# Reading a Binding Site One Edit at a Time: A Minibinder on an ERCC4 Domain

A protein surface that is greasy in the middle and polar at its rim sets a binder two problems at once. The binder must bury enough hydrophobic surface to cover the middle, and it must still satisfy the charges and exposed backbone around it. The target here, a bacterial ERCC4 domain-containing protein, has such a site, and the binder is a 69-residue minibinder.

Target sequence: MRTSSSTAASRTTRRRGSSGKRRATRLSRSNGQEATIIIDTREQLEYSFDPRLAATLRRALPAGDYSVAGLEASVAVERKTIDDFVSTVIHTRERFSEELRKLAGYRAACVVVEAGLVDLLQKRYRGGAHPNAVLGSALSLILDYRVPVFFCSNRQAACSFVQAYLLAAHARWGT

Starting design: MSEDDNYVFIFVEWSRRRGGRDKPRLNVIAYPDKKDDEDVKKLLKKIQKRIDKFVDKYNKRKAEEEEED

Predicted structure:
């Protein structure tokens, strides 16, 4: 599956090759298969993952914005900007709860926020909600659904985290 | 990565026992580890205290709900 047909040369020839020196040695994966990150078709501005570490493919996901091939129904990442996160936990909690209920049944799922927790605590977001209310609402959802939340410093850090999270899931459960 | 990629992770730990004795806990950690940065350590302690207060209230409410059964 080299459906990302652009620059195909760099993806199609590598089963265990060395895309850079750190690929194989870093993960030491016993099965040796390369990961394919799945990008949900509704994700309009997708992350640019390191192509030396994973291929990408756009496909509809049952839940979340990102997953990894072979684990689409059991591993997922939900991505949110800080403004989306605040609006979601304050104004559209019930809809978000439906998504979290699906994710709670997954083998591994998380929410990734494209800002640091300190940004939330210092009200570096739009709208009038007090940081204590936002934090309390978010903590209630985490306690109720047991889906962890990662506050990543910025979008680039979130991208790096999502890649690492999905590659770790692939290494652990992928086939 | 070199520079400022900081992640703060909030997750639930809970025991397998039920019946009021199960107390979910919320933990917060930073990644990559910044143990040597004293400002980061102080901030995480403050955040953890706020989370602990919230979790205590949550656990009290859950215990009251179980008593009403």

On the target, helix residues L117, L121, L139, I142 and L143 form the greasy middle. Beside them runs a strand, V149 to F151, whose backbone can pair with a strand from the binder. D144 and R146 bring opposite charges to the rim, and the loop residues C152, S153 and N154 lead towards A157 and F161.

The starting design lays its strand 1 (Y7 to W14) along the target's strand and its helix 1 (including I47, F54 and Y58) across the greasy middle. Every structure and every outcome below comes from computation, and nothing has been measured at the bench. Each step edits the current lead, which at first is the starting design.

## Step 1: F9M/Y58E

With F9M and Y58E together, the design is a far poorer predicted binder, and the lead stays as it was. In the lead, strand residue F9 lies against the target's P148 and F150, while helix residue Y58 touches L143 and hydrogen-bonds to D144. The model places neither new side chain with confidence. Glutamate near D144 would set like charges close together, a possible reason for part of the loss, but the pair cannot be separated.

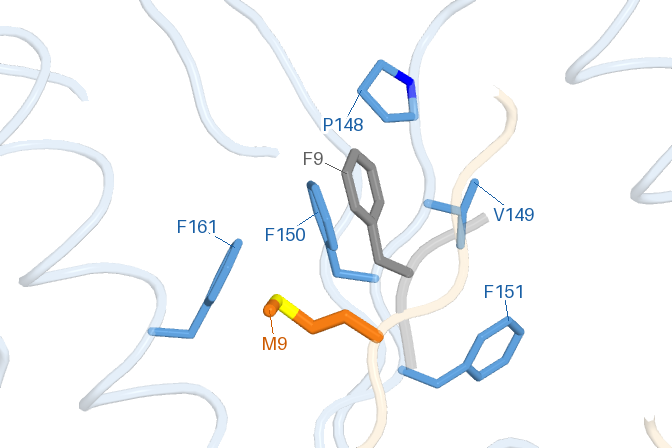
F9M in close-up, with the old side chain in gray, the new one in orange and target residues P148, V149, F150, F151 and F161 in blue. In every panel, a dashed line is a polar contact in that particular model; the text follows the consensus of the predictions, so the two can differ.

## Step 2: F9K

F9K, on its own, makes a far poorer predicted binder; the lead is unchanged. The edit replaces the aromatic ring facing the target's P148 and F150 with a charged chain, and the model finds no reliable position for it. A likely reason is that lysine's charge is poorly served by these two hydrophobic neighbors.

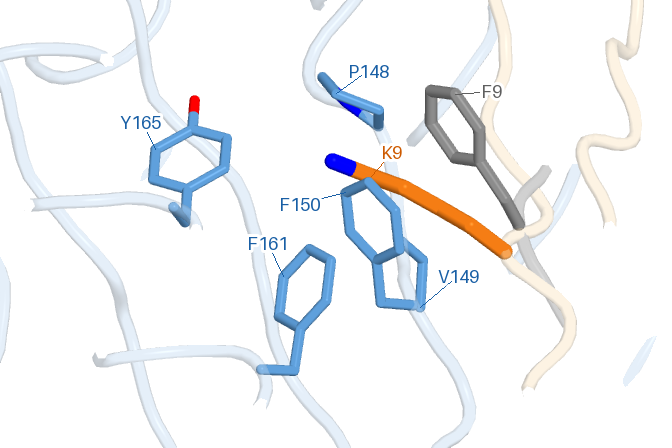
F9K laid onto the earlier design's pose, near target residues P148, V149, F150, F161 and Y165.

## Step 3: I10L/F54L

Joining I10L to F54L gives a poorer predicted binder, so neither edit is kept. I10, mid-strand, touches the target's L117, L139, I142 and F151 and pairs backbone to backbone with V149. F54, on the helix, covers G136, L139, S140 and L143. Neither leucine is placed confidently. Both edits keep the surface hydrophobic, so greasiness alone does not seem to be enough, though which edit matters is unclear.

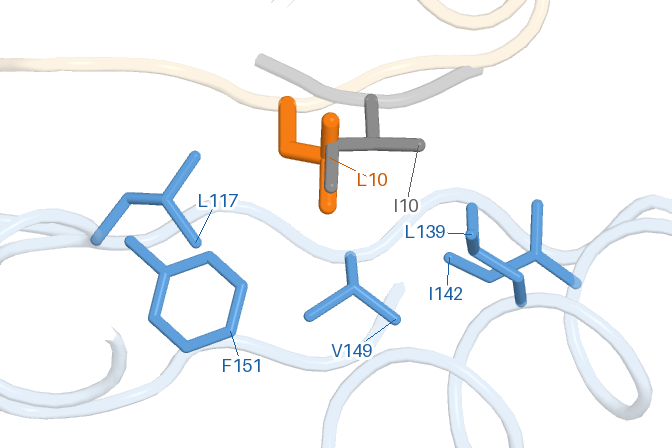
I10L in close-up, with target residues L117, L139, I142, V149 and F151.

## Step 4: F11L/F54H

The edits F11L and F54H leave the design about as good a predicted binder as before, and the lead does not change. F11 makes only marginal contact with the target's P148, whereas L11 reaches F150. H54 keeps G136 and L139, gains N132 and L135, and gives up S140 and L143. The backbone of Y7 also gains a hydrogen bond to S153. Gains and losses may roughly cancel; histidine, like phenylalanine, is aromatic.

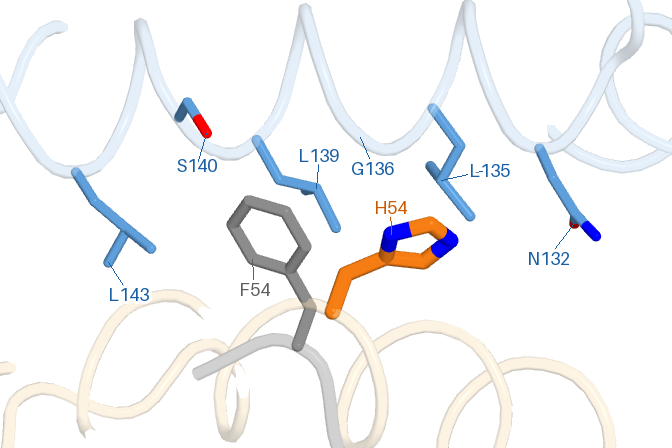
F54H in close-up, with target residues N132, L135, G136, L139, S140 and L143.

## Step 5: N6Y

N6Y is a far better predicted binder and becomes the current lead. Residue 6 sits in the loop before strand 1, where its backbone hydrogen-bonds to the target's S153, and it still does so as tyrosine. No contact is recorded for the new ring itself. What changes is next door: M1 now touches A157, and D5 touches S153 and hydrogen-bonds to N154. The benefit may therefore be indirect, through a better-settled loop.

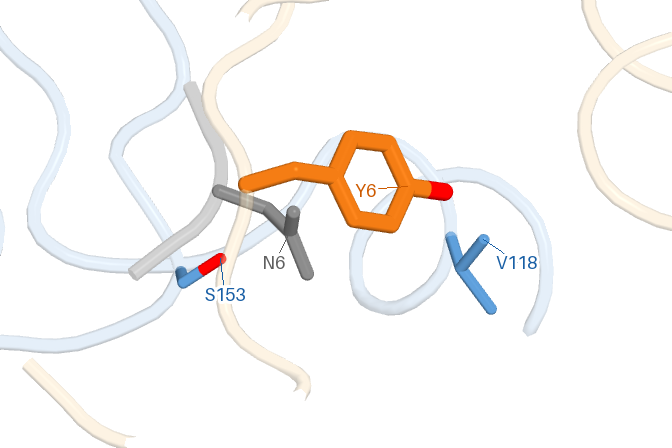
N6Y in close-up, with target residues V118 and S153.

## Step 6: F54M

A far poorer predicted binder results from F54M, tested alone, and the lead holds. M54 still meets the target's G136 and L139 and adds L135, but it loses S140 and L143. Elsewhere, Y58 gains contact with D144 and F9 loses F161. Methionine is hydrophobic but has no ring, which suggests that a flat aromatic face suits this patch better.

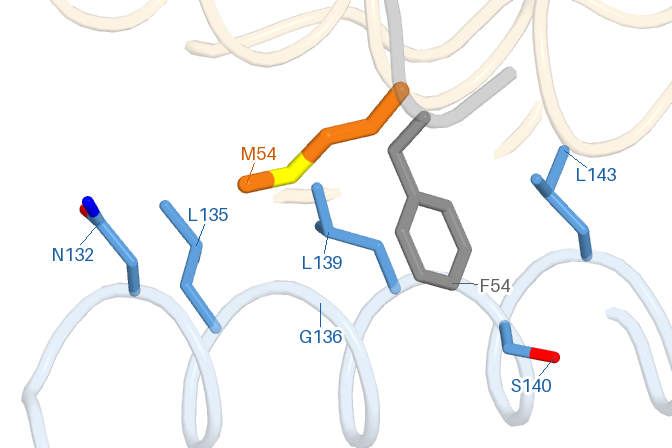
F54M in close-up, with target residues N132, L135, G136, L139, S140 and L143.

## Step 7: Y7F/F54M

Y7F combined with F54M is a far poorer predicted binder, and the lead stays. Y7, at the start of strand 1, touches the target's C152, A157 and F161, and its side chain hydrogen-bonds to the backbone of A157. F7 keeps the three contacts but, lacking the hydroxyl, loses the bond. Because F54M alone already does as badly in broad terms, the cost of losing that bond cannot be read here.

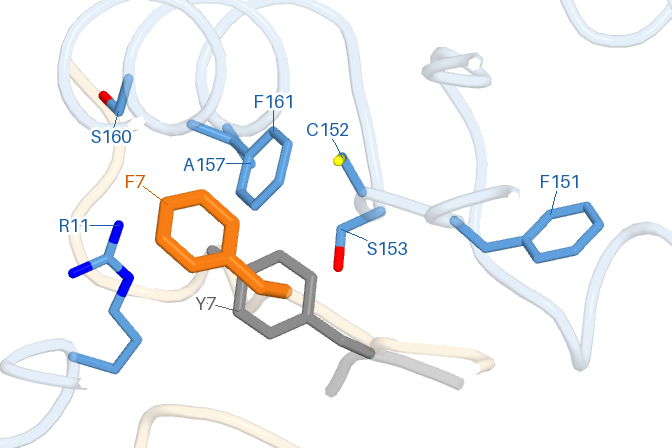
Y7F in close-up, with target residues R11, F151, C152, S153, A157, S160 and F161.

## Step 8: I10L/K23E

Together, I10L and K23E make a better predicted binder, and both are carried forward in the new lead. In the previous lead, I10 touches the target's I142 and F151; L10 touches L139 and I142 instead, and the backbone pairing with V149 survives. Residue 23, on strand 2, has no lasting contact with the target as either lysine or glutamate. The contacts do not show how the gain divides between the two edits.

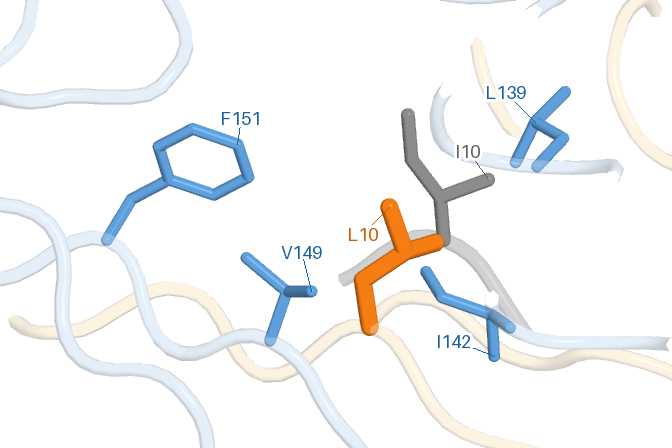
I10L in close-up, with target residues L139, I142, V149 and F151.

## Step 9: Y58I/R61E

Changing Y58I and R61E at once yields a far poorer predicted binder, so the lead is retained. Y58 combines contact with the target's L143 and a hydrogen bond to D144, while R61, one turn further along the helix, has no lasting target contact. Neither replacement is confidently placed. Isoleucine could still meet L143 but cannot bond to D144, a plausible cause, though R61E may contribute.

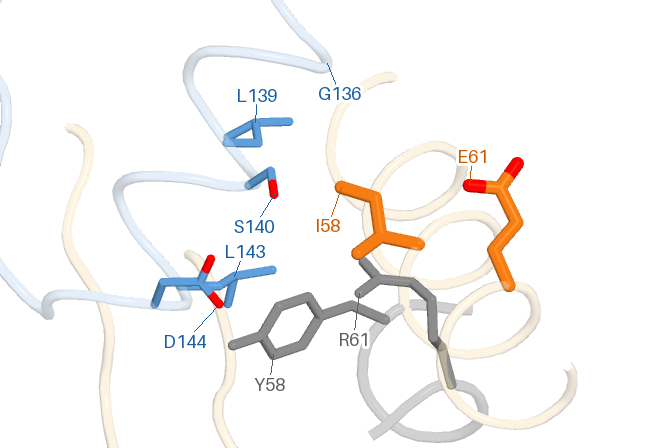
Y58I and R61E in close-up, with target residues G136, L139, S140, L143 and D144.

## Step 10: Y7A/P24G

Y7A with P24G is a far poorer predicted binder, and nothing is carried forward. Y7 offers the target both a ring, against C152, A157 and F161, and a hydrogen bond to the backbone of A157. P24, on strand 2, touches L143 and R146. Both replacements are much smaller and are left without a trustworthy position. Lost contact area probably matters, but its split between the two sites is unknown.

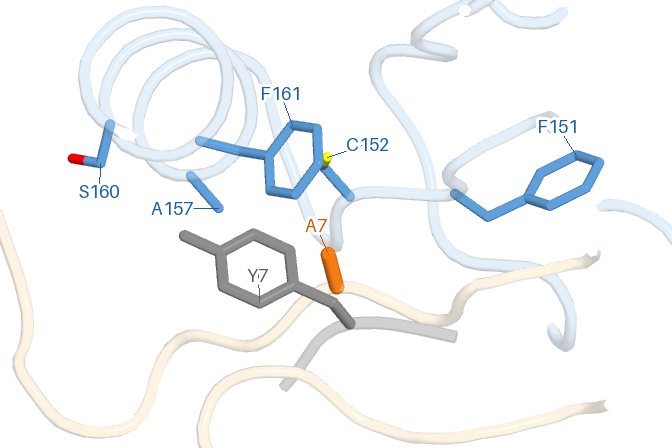
Y7A in close-up, with target residues F151, C152, A157, S160 and F161.

## Step 11: V12P

For V12P alone, the outcome is a far poorer predicted binder; the lead remains. V12 lies on strand 1 against the target's I142, L143 and R146. P12 keeps I142 and R146 but trades L143 for P148. Its neighbors shift too: L10 swaps L139 for F151, P24 loses R146, and V55 loses L143. Proline is rigid and generally fits poorly within a strand, which may explain why the disturbance spreads.

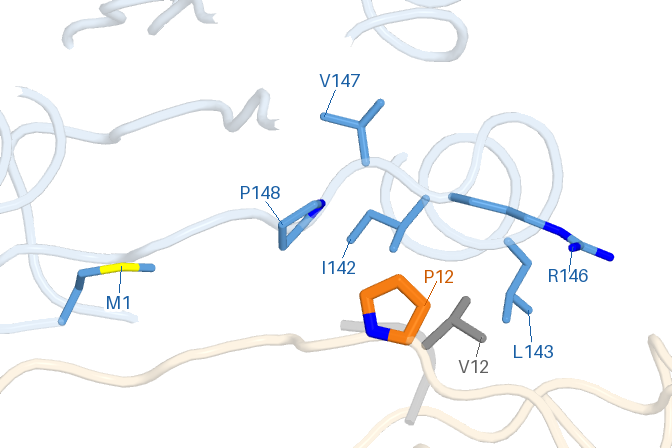
V12P in close-up, with target residues M1, I142, L143, R146, V147 and P148.

## Step 12: D5N

D5N is a poorer predicted binder, and D5 stays in the lead. In the loop before strand 1, N5 keeps the contact with the target's S153 and the hydrogen bond to N154, and even adds A157, while M1 loses A157. The contacts alone hardly account for the drop. The edit does remove a negative charge, which may be what counts.

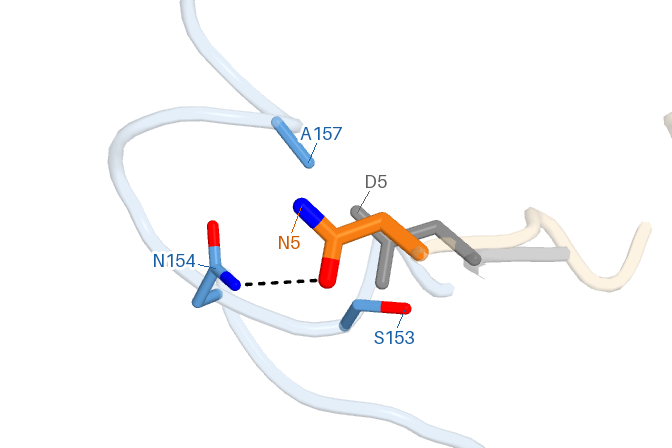
D5N in close-up, with target residues S153, N154 and A157.

## Step 13: F54L

Tested by itself, F54L is a far poorer predicted binder, leaving the lead in place. Of the four target residues that F54 covers (G136, L139, S140 and L143), L54 touches only L139. The smaller, ringless side chain probably leaves much of the patch uncovered. This makes F54L a plausible source of the loss in step 3, although the lead was different then.

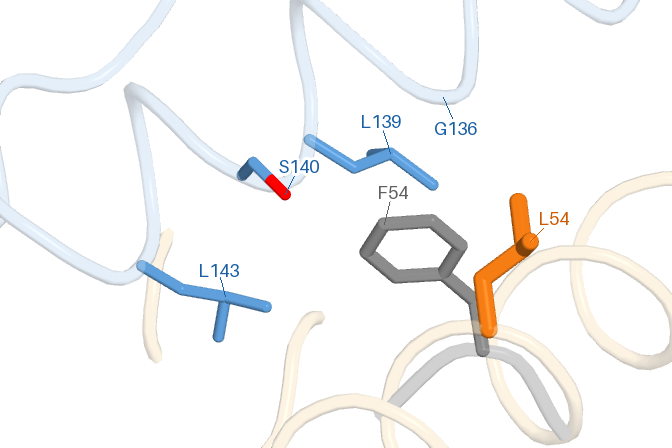
F54L in close-up, with target residues G136, L139, S140 and L143.

## Step 14: W14F/D22E

The pair W14F and D22E gives a far poorer predicted binder, and the lead is kept. W14, at the end of strand 1, has no lasting target contact in this lead, and neither does F14. D22, on strand 2, forms a salt bridge with the target's R146 that E22 does not keep. M1, D5 and F9 also lose contacts with A157, S153 and F161 respectively. Glutamate has the same charge but is longer, so side-chain length may matter here; W14F remains a possible contributor.

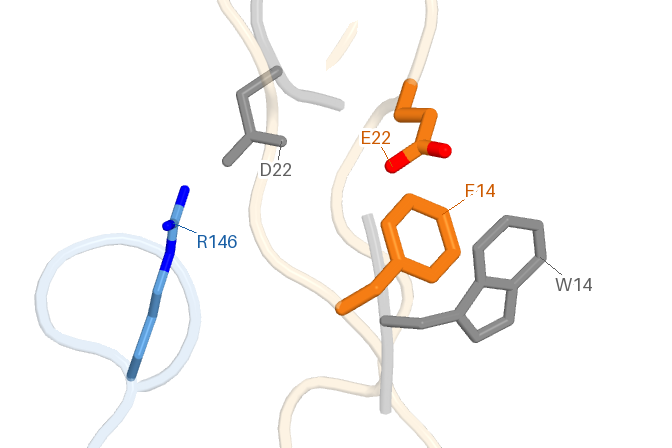
W14F and D22E in close-up, with target residue R146.

## Step 15: E68A

E68A is a predicted binder of about the same quality, and the lead does not change. Residue 68 lies near the far end of helix 1 and has no lasting contact with the target before or after the edit. Removing its charge therefore costs little that the model can see.

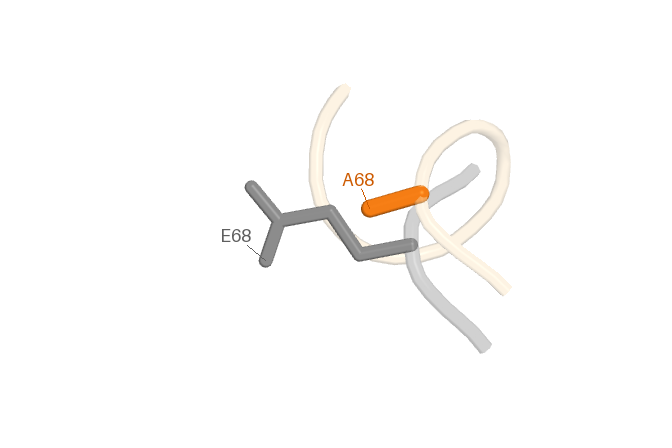
E68A in close-up, with no target residue near enough to be drawn.

## Step 16: Y6P/P24I

With Y6P and P24I, the design becomes a far poorer predicted binder, and the lead stands. The backbone of Y6 hydrogen-bonds to the target's S153, and P24 touches L143 and R146. Neither new residue is confidently placed. Rigid proline may upset the loop, but P24I could share the blame.

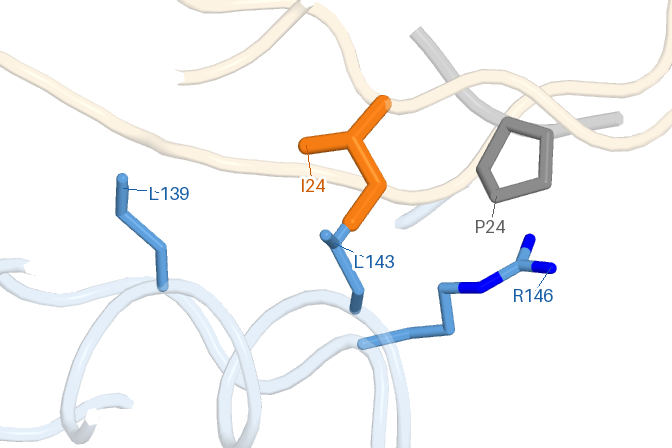
P24I laid onto the earlier design's pose, near target residues L139, L143 and R146.

## Step 17: L10A/Y58E

L10A plus Y58E is a far poorer predicted binder, and the lead is again unchanged. L10 fills space against the target's L139 and I142, while Y58 touches L143 and bonds to D144. Neither replacement has a dependable position. Alanine is too small to fill leucine's space, and glutamate repeats the like-charge problem near D144; either could be responsible.

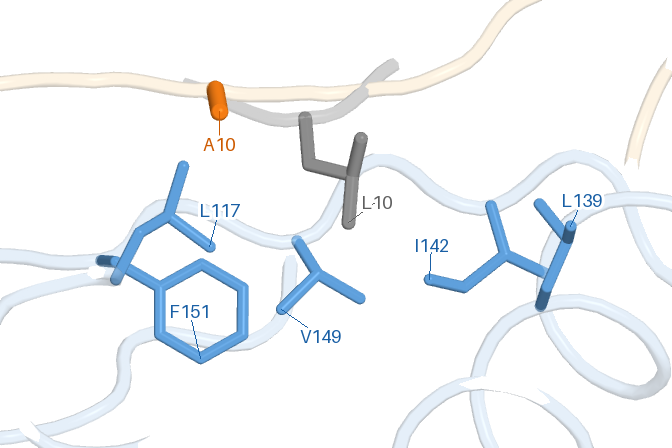
L10A in close-up, with target residues L117, L139, I142, V149 and F151.

## The best design

The overall best is the lead from step 8, which carries N6Y, I10L and K23E. It is a far better predicted binder than the starting design, and its modelled interface is confident.

Final design: MSEDDYYVFLFVEWSRRRGGRDEPRLNVIAYPDKKDDEDVKKLLKKIQKRIDKFVDKYNKRKAEEEEED

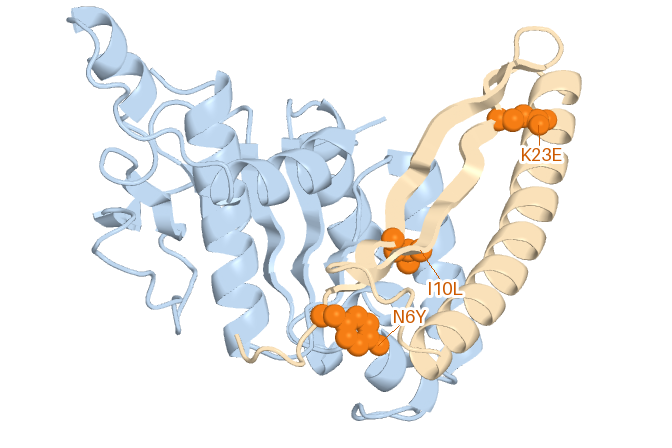
The whole final complex, with the target in pale blue, the binder in pale orange and the side chains that differ from the start as orange spheres.

## What this target wants from a binder

The predictions favor a strand that pairs with the target's V149 and F151, with hydrophobic side chains on either side. Position 9 calls for an aromatic ring: lysine alone fails there, and methionine does too, though alongside another edit. Position 10 accepts leucine, in company with K23E, while alanine appears too small. Position 12 favors valine over proline.

On the helix, position 54 is the clearest case. Leucine and methionine each do far worse alone, while histidine, tested only with F11L, holds level, so an aromatic side chain looks best. Y58 suits the spot between L143 and D144; every replacement fares far worse, but always with a second edit present.

At the rim, the predictions favor tyrosine at position 6 and aspartate at position 5, and probably aspartate at position 22 facing R146. Y7 and P24 look worth keeping, though neither is tested alone. What to avoid is a charge against P148 and F150, an acid beside D144, proline within the pairing strand, and small side chains where the greasy middle needs filling. Position 68, away from the target, is free to vary.